Substitutions in an antibody Fv designed against a HEAT repeat protein

The target was a HEAT repeat domain-containing protein from Enterobacteriaceae.

Target sequence: MSMPPAIANTFLFEMMKSKSKDVTLAAIYALGEGRCQAENITRELHRLSQSDDMEIKIAAIKALGRIYR

Starting Fv, numbered sequentially along each chain: VH: EVQLVQSGAEVKKPGSSVKVSCKASGYNFLYYNIHWVRQAPGQGLEWIGEILPAINIIKYNQKFKDRATLTVDKSTSTAYMELSSLRSEDTAVYYCARAFVEGTQPILPVWGQGTLVTVSS VL: DIQMTQSPSSVSASVGDRVTITCKASQSVSDFLAWYQQKPGKSPKLLIYKGNILGSGVPSRFSDSGSGTDFTLTISSLQPEDFATYFCQQSYDDPYTFGGGTKVEIK

Computed backbone of the complex, before any changes:
Amino acid sequence: MSMPPAIANTFLFEMMKSKSKDVTLAAIYALGEGRCQAENITRELHRLSQSDDMEIKIAAIKALGRIYR
Amino acid sequence: EVQLVQSGAEVKKPGSSVKVSCKASGYNFLYYNIHWVRQAPGQGLEWIGEILPAINIIKYNQKFKDRATLTVDKSTSTAYMELSSLRSEDTAVYYCARAFVEGTQPILPVWGQGTLVTVSS
Amino acid sequence: DIQMTQSPSSVSASVGDRVTITCKASQSVSDFLAWYQQKPGKSPKLLIYKGNILGSGVPSRFSDSGSGTDFTLTISSLQPEDFATYFCQQSYDDPYTFGGGTKVEIK
């Protein structure tokens, strides 16, 4: 990910909080692929890994795995 | 059944510290955040912070960052909140709560019974 | 910090009345808002969140609405057991702030 960190954090934080599940899943996937390590983003991914929604949970776990490898 | 049982009431002098315990049972303690919230007498609720026990991911309300310490003891499934440099305005009931994430939203469905901390000369 | 402004601070109503409580955020919190009920001497109890998802054992007379900055909690027909203080909480961004509370008193 080549966007400036402050803009990326704000944009990605908002995308993960979208009312649209498809947008949320896309944001989670993008964060994993870009290996975003901003503290607020990784904390949110850890929170989402606790979700009762299995698709969100699995997506968050996969993103964290990519980020921490 | 998910339960949070807190330590008993405390009376403290200004400048001292207090450590409140919150023993969890009925669920996997490691995988859900514990939040800490306080309520001064006759007042509203104030969020202190949260901790994820498995890997000690902690976030503090900046108001408390220099005085509050959140820890866990994984072997006893117990969370702790320590508040130092106590002042009379820290007199409050201190609650722990176990988070649940519904979809993307954290909610607090289970609360401890509260621990009254009184700070007086 | 996101400030949550709750109104009214108290309301007196009769059993059977419709009661409406409002909560306003200083910036958008999307739909990341929950309502808690607190009876005297008790811990808060999760009541309702995310536009009408009820907590465990919460009767259907409770409903909420809103998104962004303006939210309402409605009790469609007030019952004696609804005498309590009600708090909103946003969970959009830390610190996860609460409204100041609304005390519902039965006339």

All structures and binding outcomes described here were predicted by computation rather than measured.

1. The first candidate, VH Y31S with VL S91E/Y96W, was inferior to the starting design by the score. In CDR-L3, Y96 had hydrogen-bonded to target R47, whereas tryptophan, lacking the hydroxyl, only lay against it. VH 31 and VL 91 remained marginal contacts. Elsewhere, a new hydrogen bond and salt bridge came with lost packing at VH I55, I57 and P106, and the losses may have outweighed the gains. The start remained the working design.

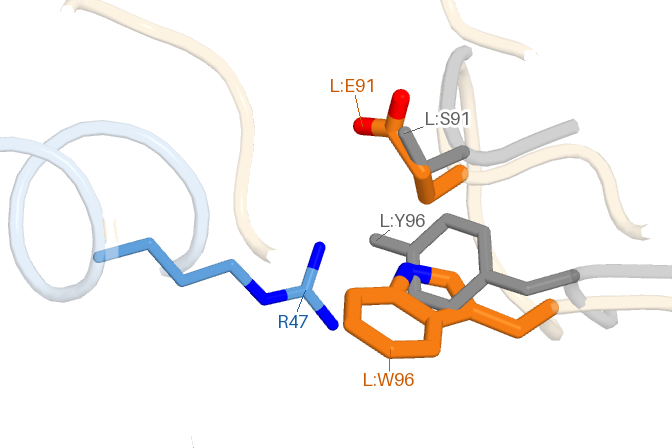
VL S91E/Y96W with target R47, showing old side chains in gray, new ones in orange and the target in blue. Here and below, any dashes link polar atoms that lie close in one sampled model; a bond that most other predictions lack is treated as absent in the text.

2. VL S30P/D93E greatly reduced predicted binding. S30 in CDR-L1 had only grazed target K17 and K19, as D93 in CDR-L3 had grazed target F13, yet the candidate could not be placed reliably on the target. Such slight contacts did not explain the loss, although proline may have constrained its loop.

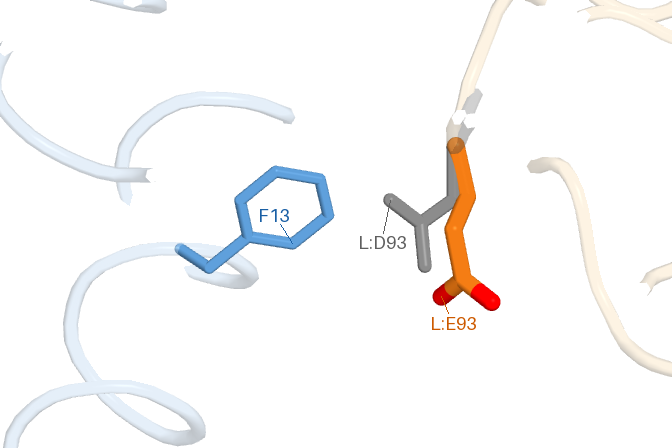
VL D93E overlaid on the earlier design's pose, beside target F13.

3. Combining VH G103H with VL Y92W/D93V proved far inferior by the score. The backbone of G103 in CDR-H3 had hydrogen-bonded to target S51 and D52, while VL Y92 had held target K17 through packing and a backbone hydrogen bond. No dependable complex emerged. Glycine permits a close approach that histidine might obstruct, but the VL substitutions could also have contributed.

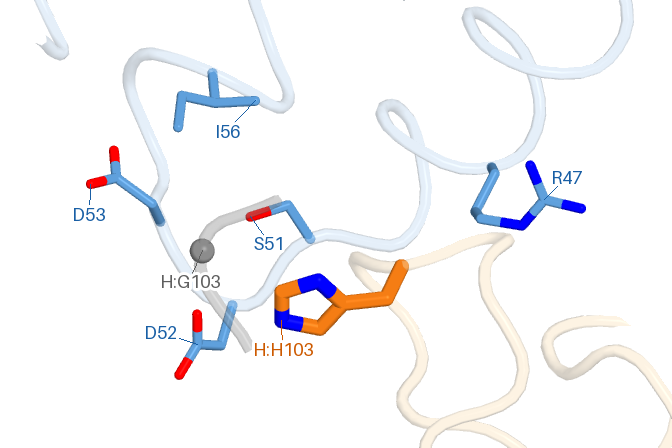
VH G103H superimposed on the earlier pose, with target R47, S51, D52, D53 and I56.

4. Predicted binding was sharply reduced by VH Y31R/E50H/G103Q. Y31 had been peripheral, but E50 in CDR-H2 had formed a salt bridge with target R47. Histidine removed that negative charge, while glutamine added bulk at VH 103. Either might explain why the binding geometry became uncertain.

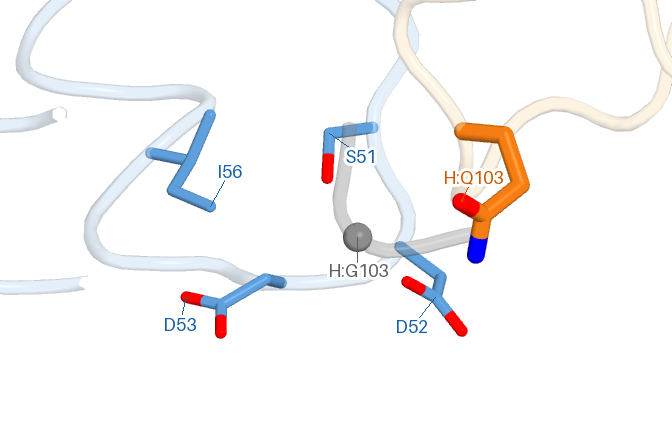
VH G103Q overlaid on the earlier pose, with target S51, D52, D53 and I56.

5. The candidate bearing VH G103Y and VL D31A/Y96W was far inferior by the score. It gave up the glycine beside target S51 and D52, an aspartate against target K19 and the hydroxyl near target R47, and it had no reliable placement. All three replacements of VH G103 had fared badly, suggesting limited room, though none was tested alone.

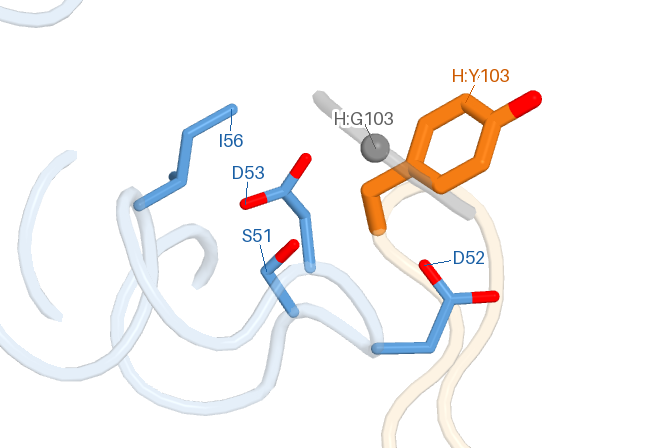
VH G103Y with target S51, D52, D53 and I56.

6. On its own, VH P106Q greatly reduced predicted binding. This CDR-H3 proline had rested against target R47, and the glutamine variant yielded no trustworthy complex. Proline restricts backbone motion, so in this sequence it may have supported the loop's shape as well as the contact.

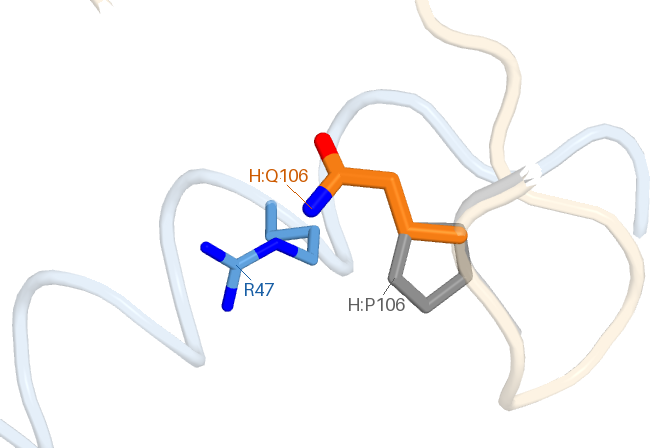
VH P106Q superimposed on the earlier pose, beside target R47.

7. With VH K59D/V101H, the candidate was far inferior by the score. K59 in CDR-H2 had lain against target R43 despite their like charges. V101 in CDR-H3 had fitted against target R47, Q50 and S51, its backbone bonding to that of target D52. Aspartate should complement arginine, making the larger histidine the likelier cause, but the modelled complex was too uncertain to tell.

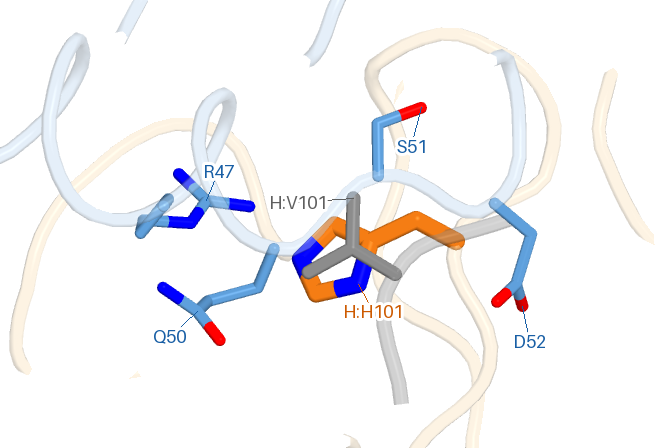
VH V101H with target R47, Q50, S51 and D52.

8. VL P95T improved predicted binding and entered the working design. Neither residue at this CDR-L3 position touched the target consistently, so contacts did not explain the gain. Its neighbours VL D94 and Y96 had engaged target R43 and R47, and a less constrained backbone between them may have helped.

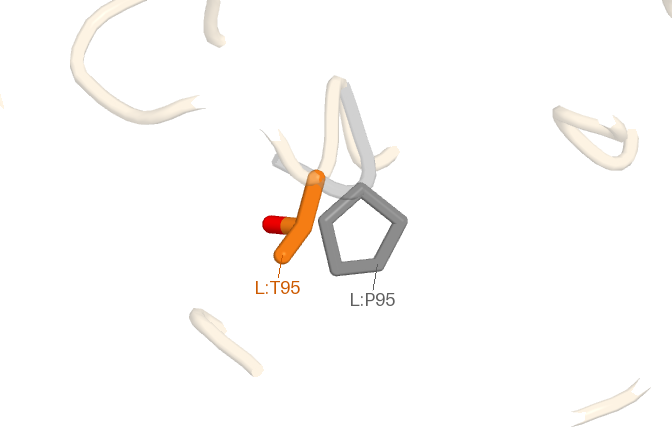
VL P95T, with no target residue near enough to draw.

9. VH I57Q/E102H/T104Y was inferior to the new working design by the score. In CDR-H2, Q57 kept isoleucine's contact with target R43 but lost target H46. In CDR-H3, H102 replaced a like-charge pairing with target D52 by a hydrogen bond and packing. Y104 retained target I56 but left L48 for target S18 and K19. Lost packing at VH 57 or 104 may have outweighed the better chemistry at VH 102.

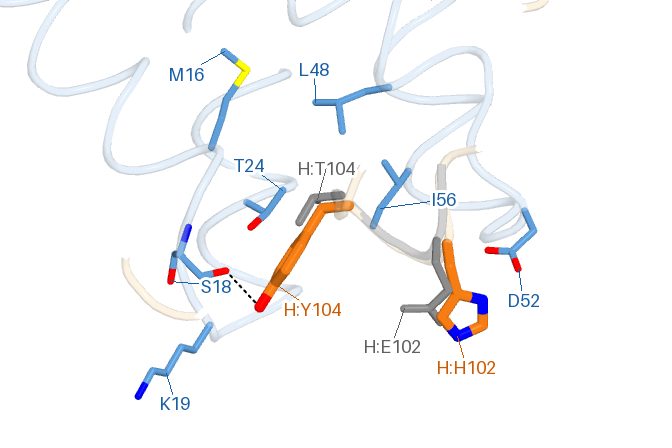
VH E102H/T104Y amid target residues including S18, K19, L48, D52 and I56.

10. A large reduction in predicted binding followed VL S30Y. The serine had merely brushed target K17, yet with tyrosine the Fv could not be positioned confidently. Together with candidate 2, this suggested that CDR-L1 favored a small, unconstrained residue here, for reasons the contacts did not reveal.

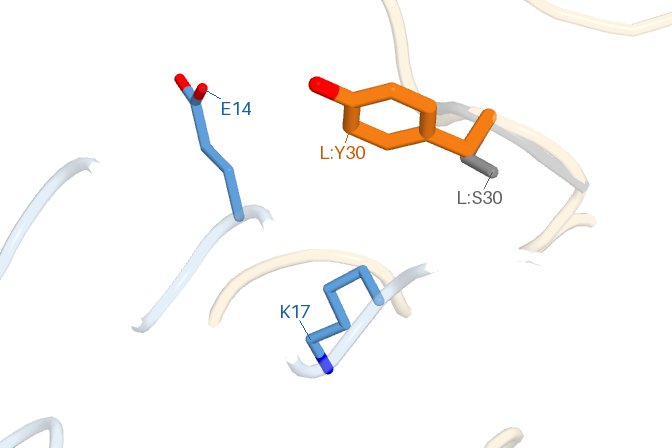
VL S30Y overlaid on the earlier pose, with target E14 and K17.

11. Pairing VH E102N with VL Y96Q was far inferior by the score. Asparagine removed the negative charge near target D52, while glutamine replaced the tyrosine that hydrogen-bonded to target R47. No reliable complex resulted. Since relieving repulsion should help, the missing tyrosine was the more plausible cause.

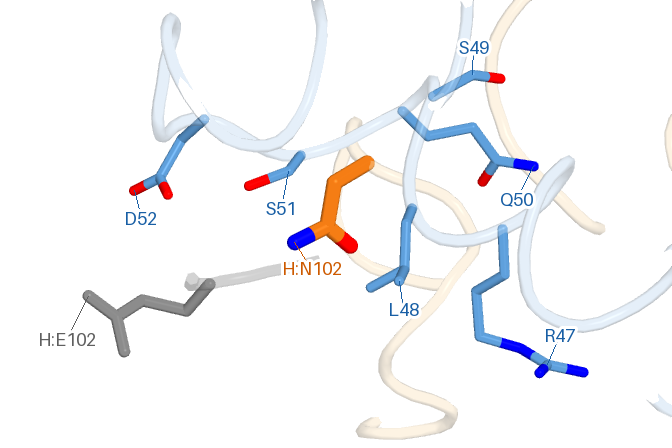
VH E102N superimposed on the earlier pose, with target R47 through D52.

12. Predicted binding was improved by VH I58D/E102Y, and both substitutions were carried forward. Y102 made little contact with target D52 but no longer confronted it with another carboxylate. D58 in CDR-H2, like isoleucine, only skimmed target R43, though with a complementary charge. Either electrostatic change may have helped, even as VL D94 came near the like-charged target E44.

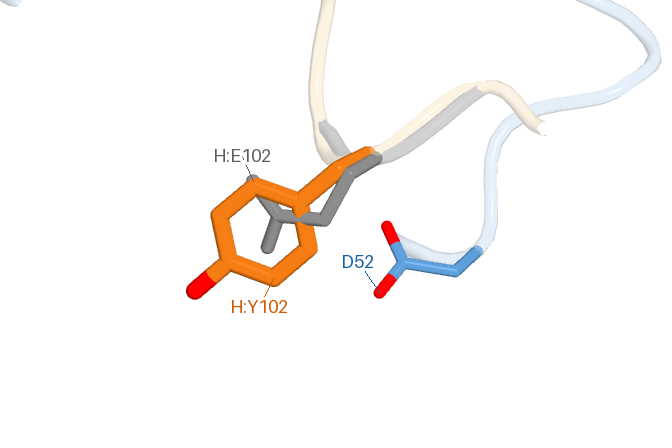
VH E102Y beside target D52.

13. VH N33H left the candidate far inferior by the score. The CDR-H1 asparagine had hydrogen-bonded to target Q50, and no convincing arrangement was found with histidine. Although histidine can also form hydrogen bonds, its ring probably could not reproduce the fit of the smaller amide.

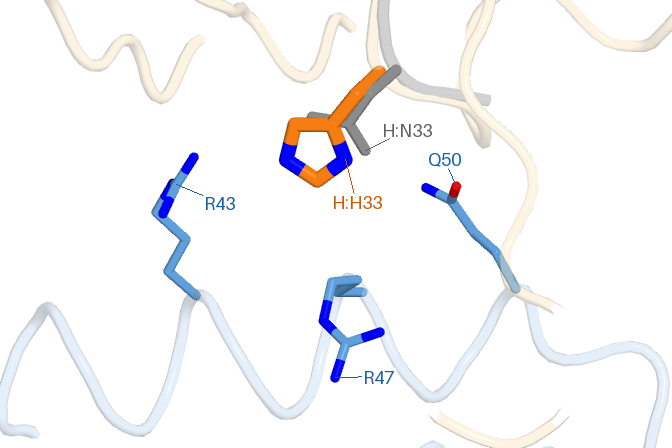
VH N33H with target R43, R47 and Q50.

14. Together, VH E50T and VL F32W strongly reduced predicted binding. Threonine could not preserve the salt bridge to target R47, and tryptophan enlarged the CDR-L1 ring that had met target K17. The complex became uncertain, as in candidate 4, consistent with a need for VH E50, although neither candidate isolated it.

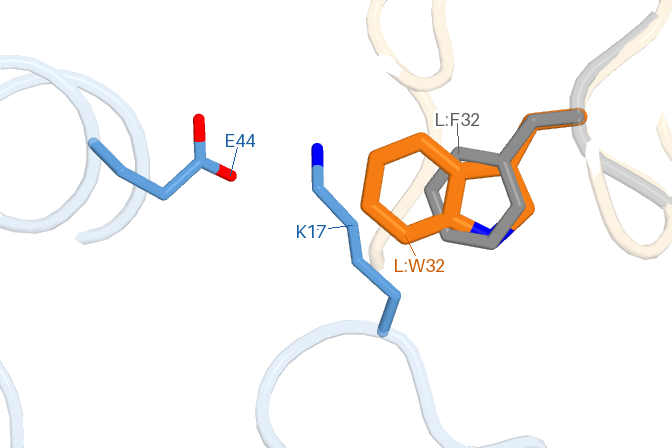
VL F32W overlaid on the earlier pose, with target K17 and E44.

15. Predicted binding was essentially unchanged by VH Y102H, so the working design kept tyrosine. Histidine packed against target D52 and hydrogen-bonded to it, where tyrosine had hardly made contact. Their equivalence suggested that avoiding a negative charge here mattered more than adding a bond.

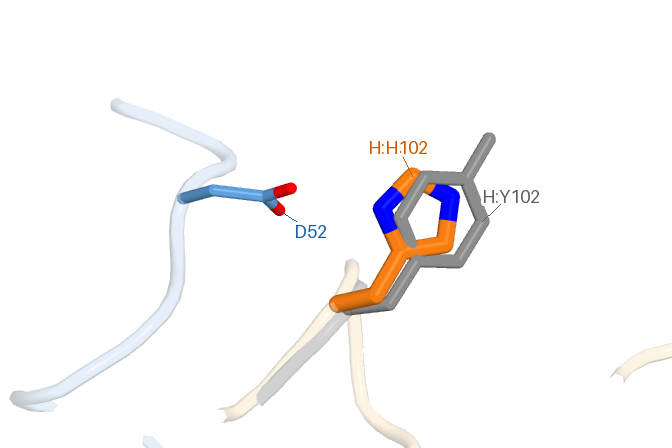
VH Y102H beside target D52.

16. By the score, VL F32D was inferior. Phenylalanine had lain against target K17, whereas aspartate made no persistent contact. Lysine offers a long hydrocarbon stem as well as a charge, and an aromatic face apparently suited it better than a short acid did.

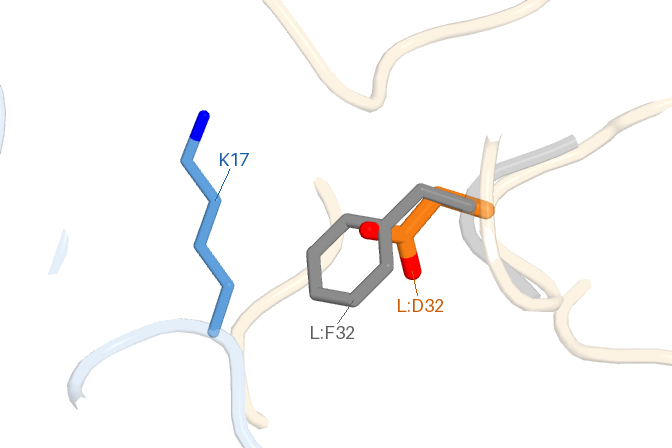
VL F32D beside target K17.

17. VH A99L/Y102H/P106Q was superior by the score and became the working design. Within CDR-H3, L99 reached target R47, which alanine had not, and H102 again bonded to target D52. Q106 kept proline's packing against R47 and added a hydrogen bond to target E44. VL S91 gained a backbone hydrogen bond to target K17, VL Y96 packed against R47, and VL D94 no longer lay close to E44. P106Q alone had been very damaging in candidate 6, so its effect evidently depended on context, perhaps on L99 or the substitutions retained in between.

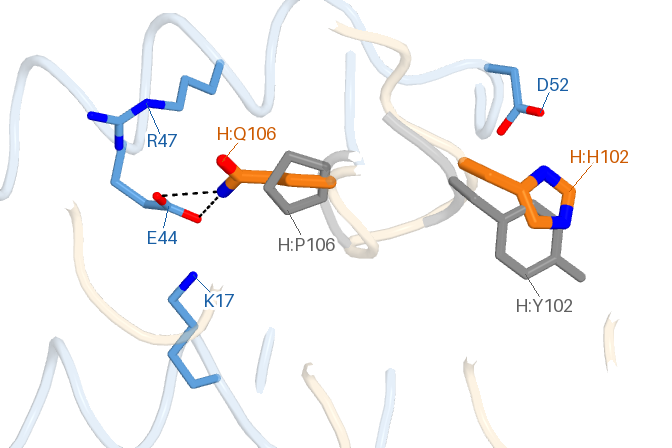
VH Y102H/P106Q with target K17, E44, R47 and D52.

18. VH I57L left predicted binding about the same and was not retained. Leucine covered target R43 and H46 as its isomer had. VH D58 gained a backbone hydrogen bond to R43 and the charge of VH K59 no longer lay near it, but VL D94 lost its salt bridges to target R43 and R47. These shifts may have cancelled out.

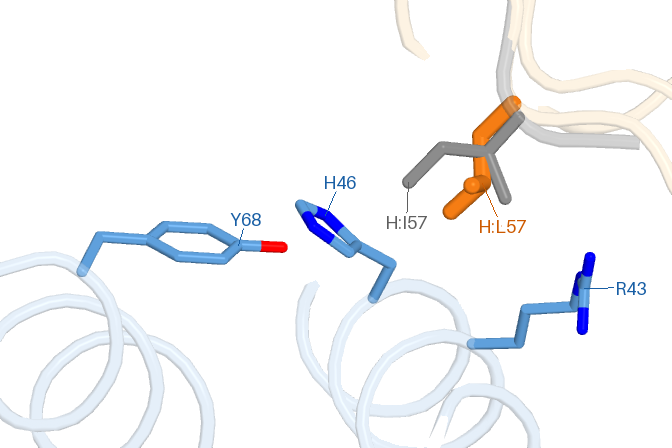
VH I57L with target R43, H46 and Y68.

The best design overall was candidate 17, carrying VH I58D/A99L/E102H/P106Q and VL P95T. It was far superior to the start by the score, and its interface was modelled with confidence.

Final sequence: VH: EVQLVQSGAEVKKPGSSVKVSCKASGYNFLYYNIHWVRQAPGQGLEWIGEILPAINIDKYNQKFKDRATLTVDKSTSTAYMELSSLRSEDTAVYYCARLFVHGTQQILPVWGQGTLVTVSS VL: DIQMTQSPSSVSASVGDRVTITCKASQSVSDFLAWYQQKPGKSPKLLIYKGNILGSGVPSRFSDSGSGTDFTLTISSLQPEDFATYFCQQSYDDTYTFGGGTKVEIK

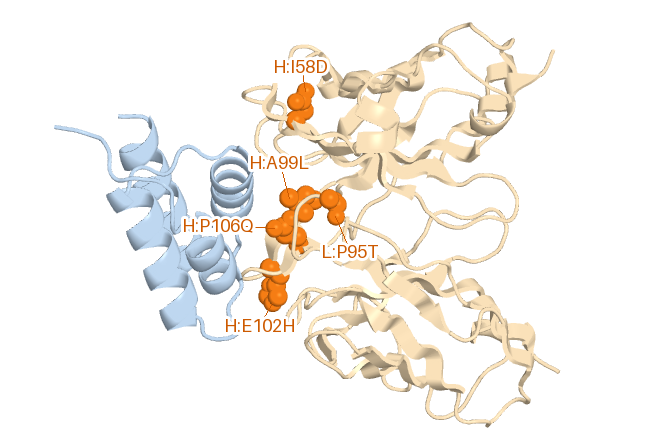
The whole final complex, with the target pale blue, the binder pale orange and side chains that differ from the start as orange spheres.

The predictions favored a binder that surrounded target R47 with acids at VH 50 and VL 94, a hydrogen-bonding tyrosine at VL 96 and packing from VH L99 and Q106. That glutamine also reached target E44, but succeeded only alongside other substitutions. On the same helix, target Q50 suited the small amide of VH N33, and target R43 and H46 suited a branched hydrophobic residue at VH 57. Target S51 and D52 were held by the backbone at VH V101 and G103, preferably with tyrosine or histidine rather than an acid between them. Target K17 favored the aromatic rings of VL F32 and Y92, and threonine was preferred to proline at VL 95.

Single substitutions argued against bulkier residues at VL 30 and VH 33, and against aspartate at VL 32. Less directly, combined substitutions argued against enlarging VH V101, G103 or T104, removing the charge of VH E50, or replacing VL Y96.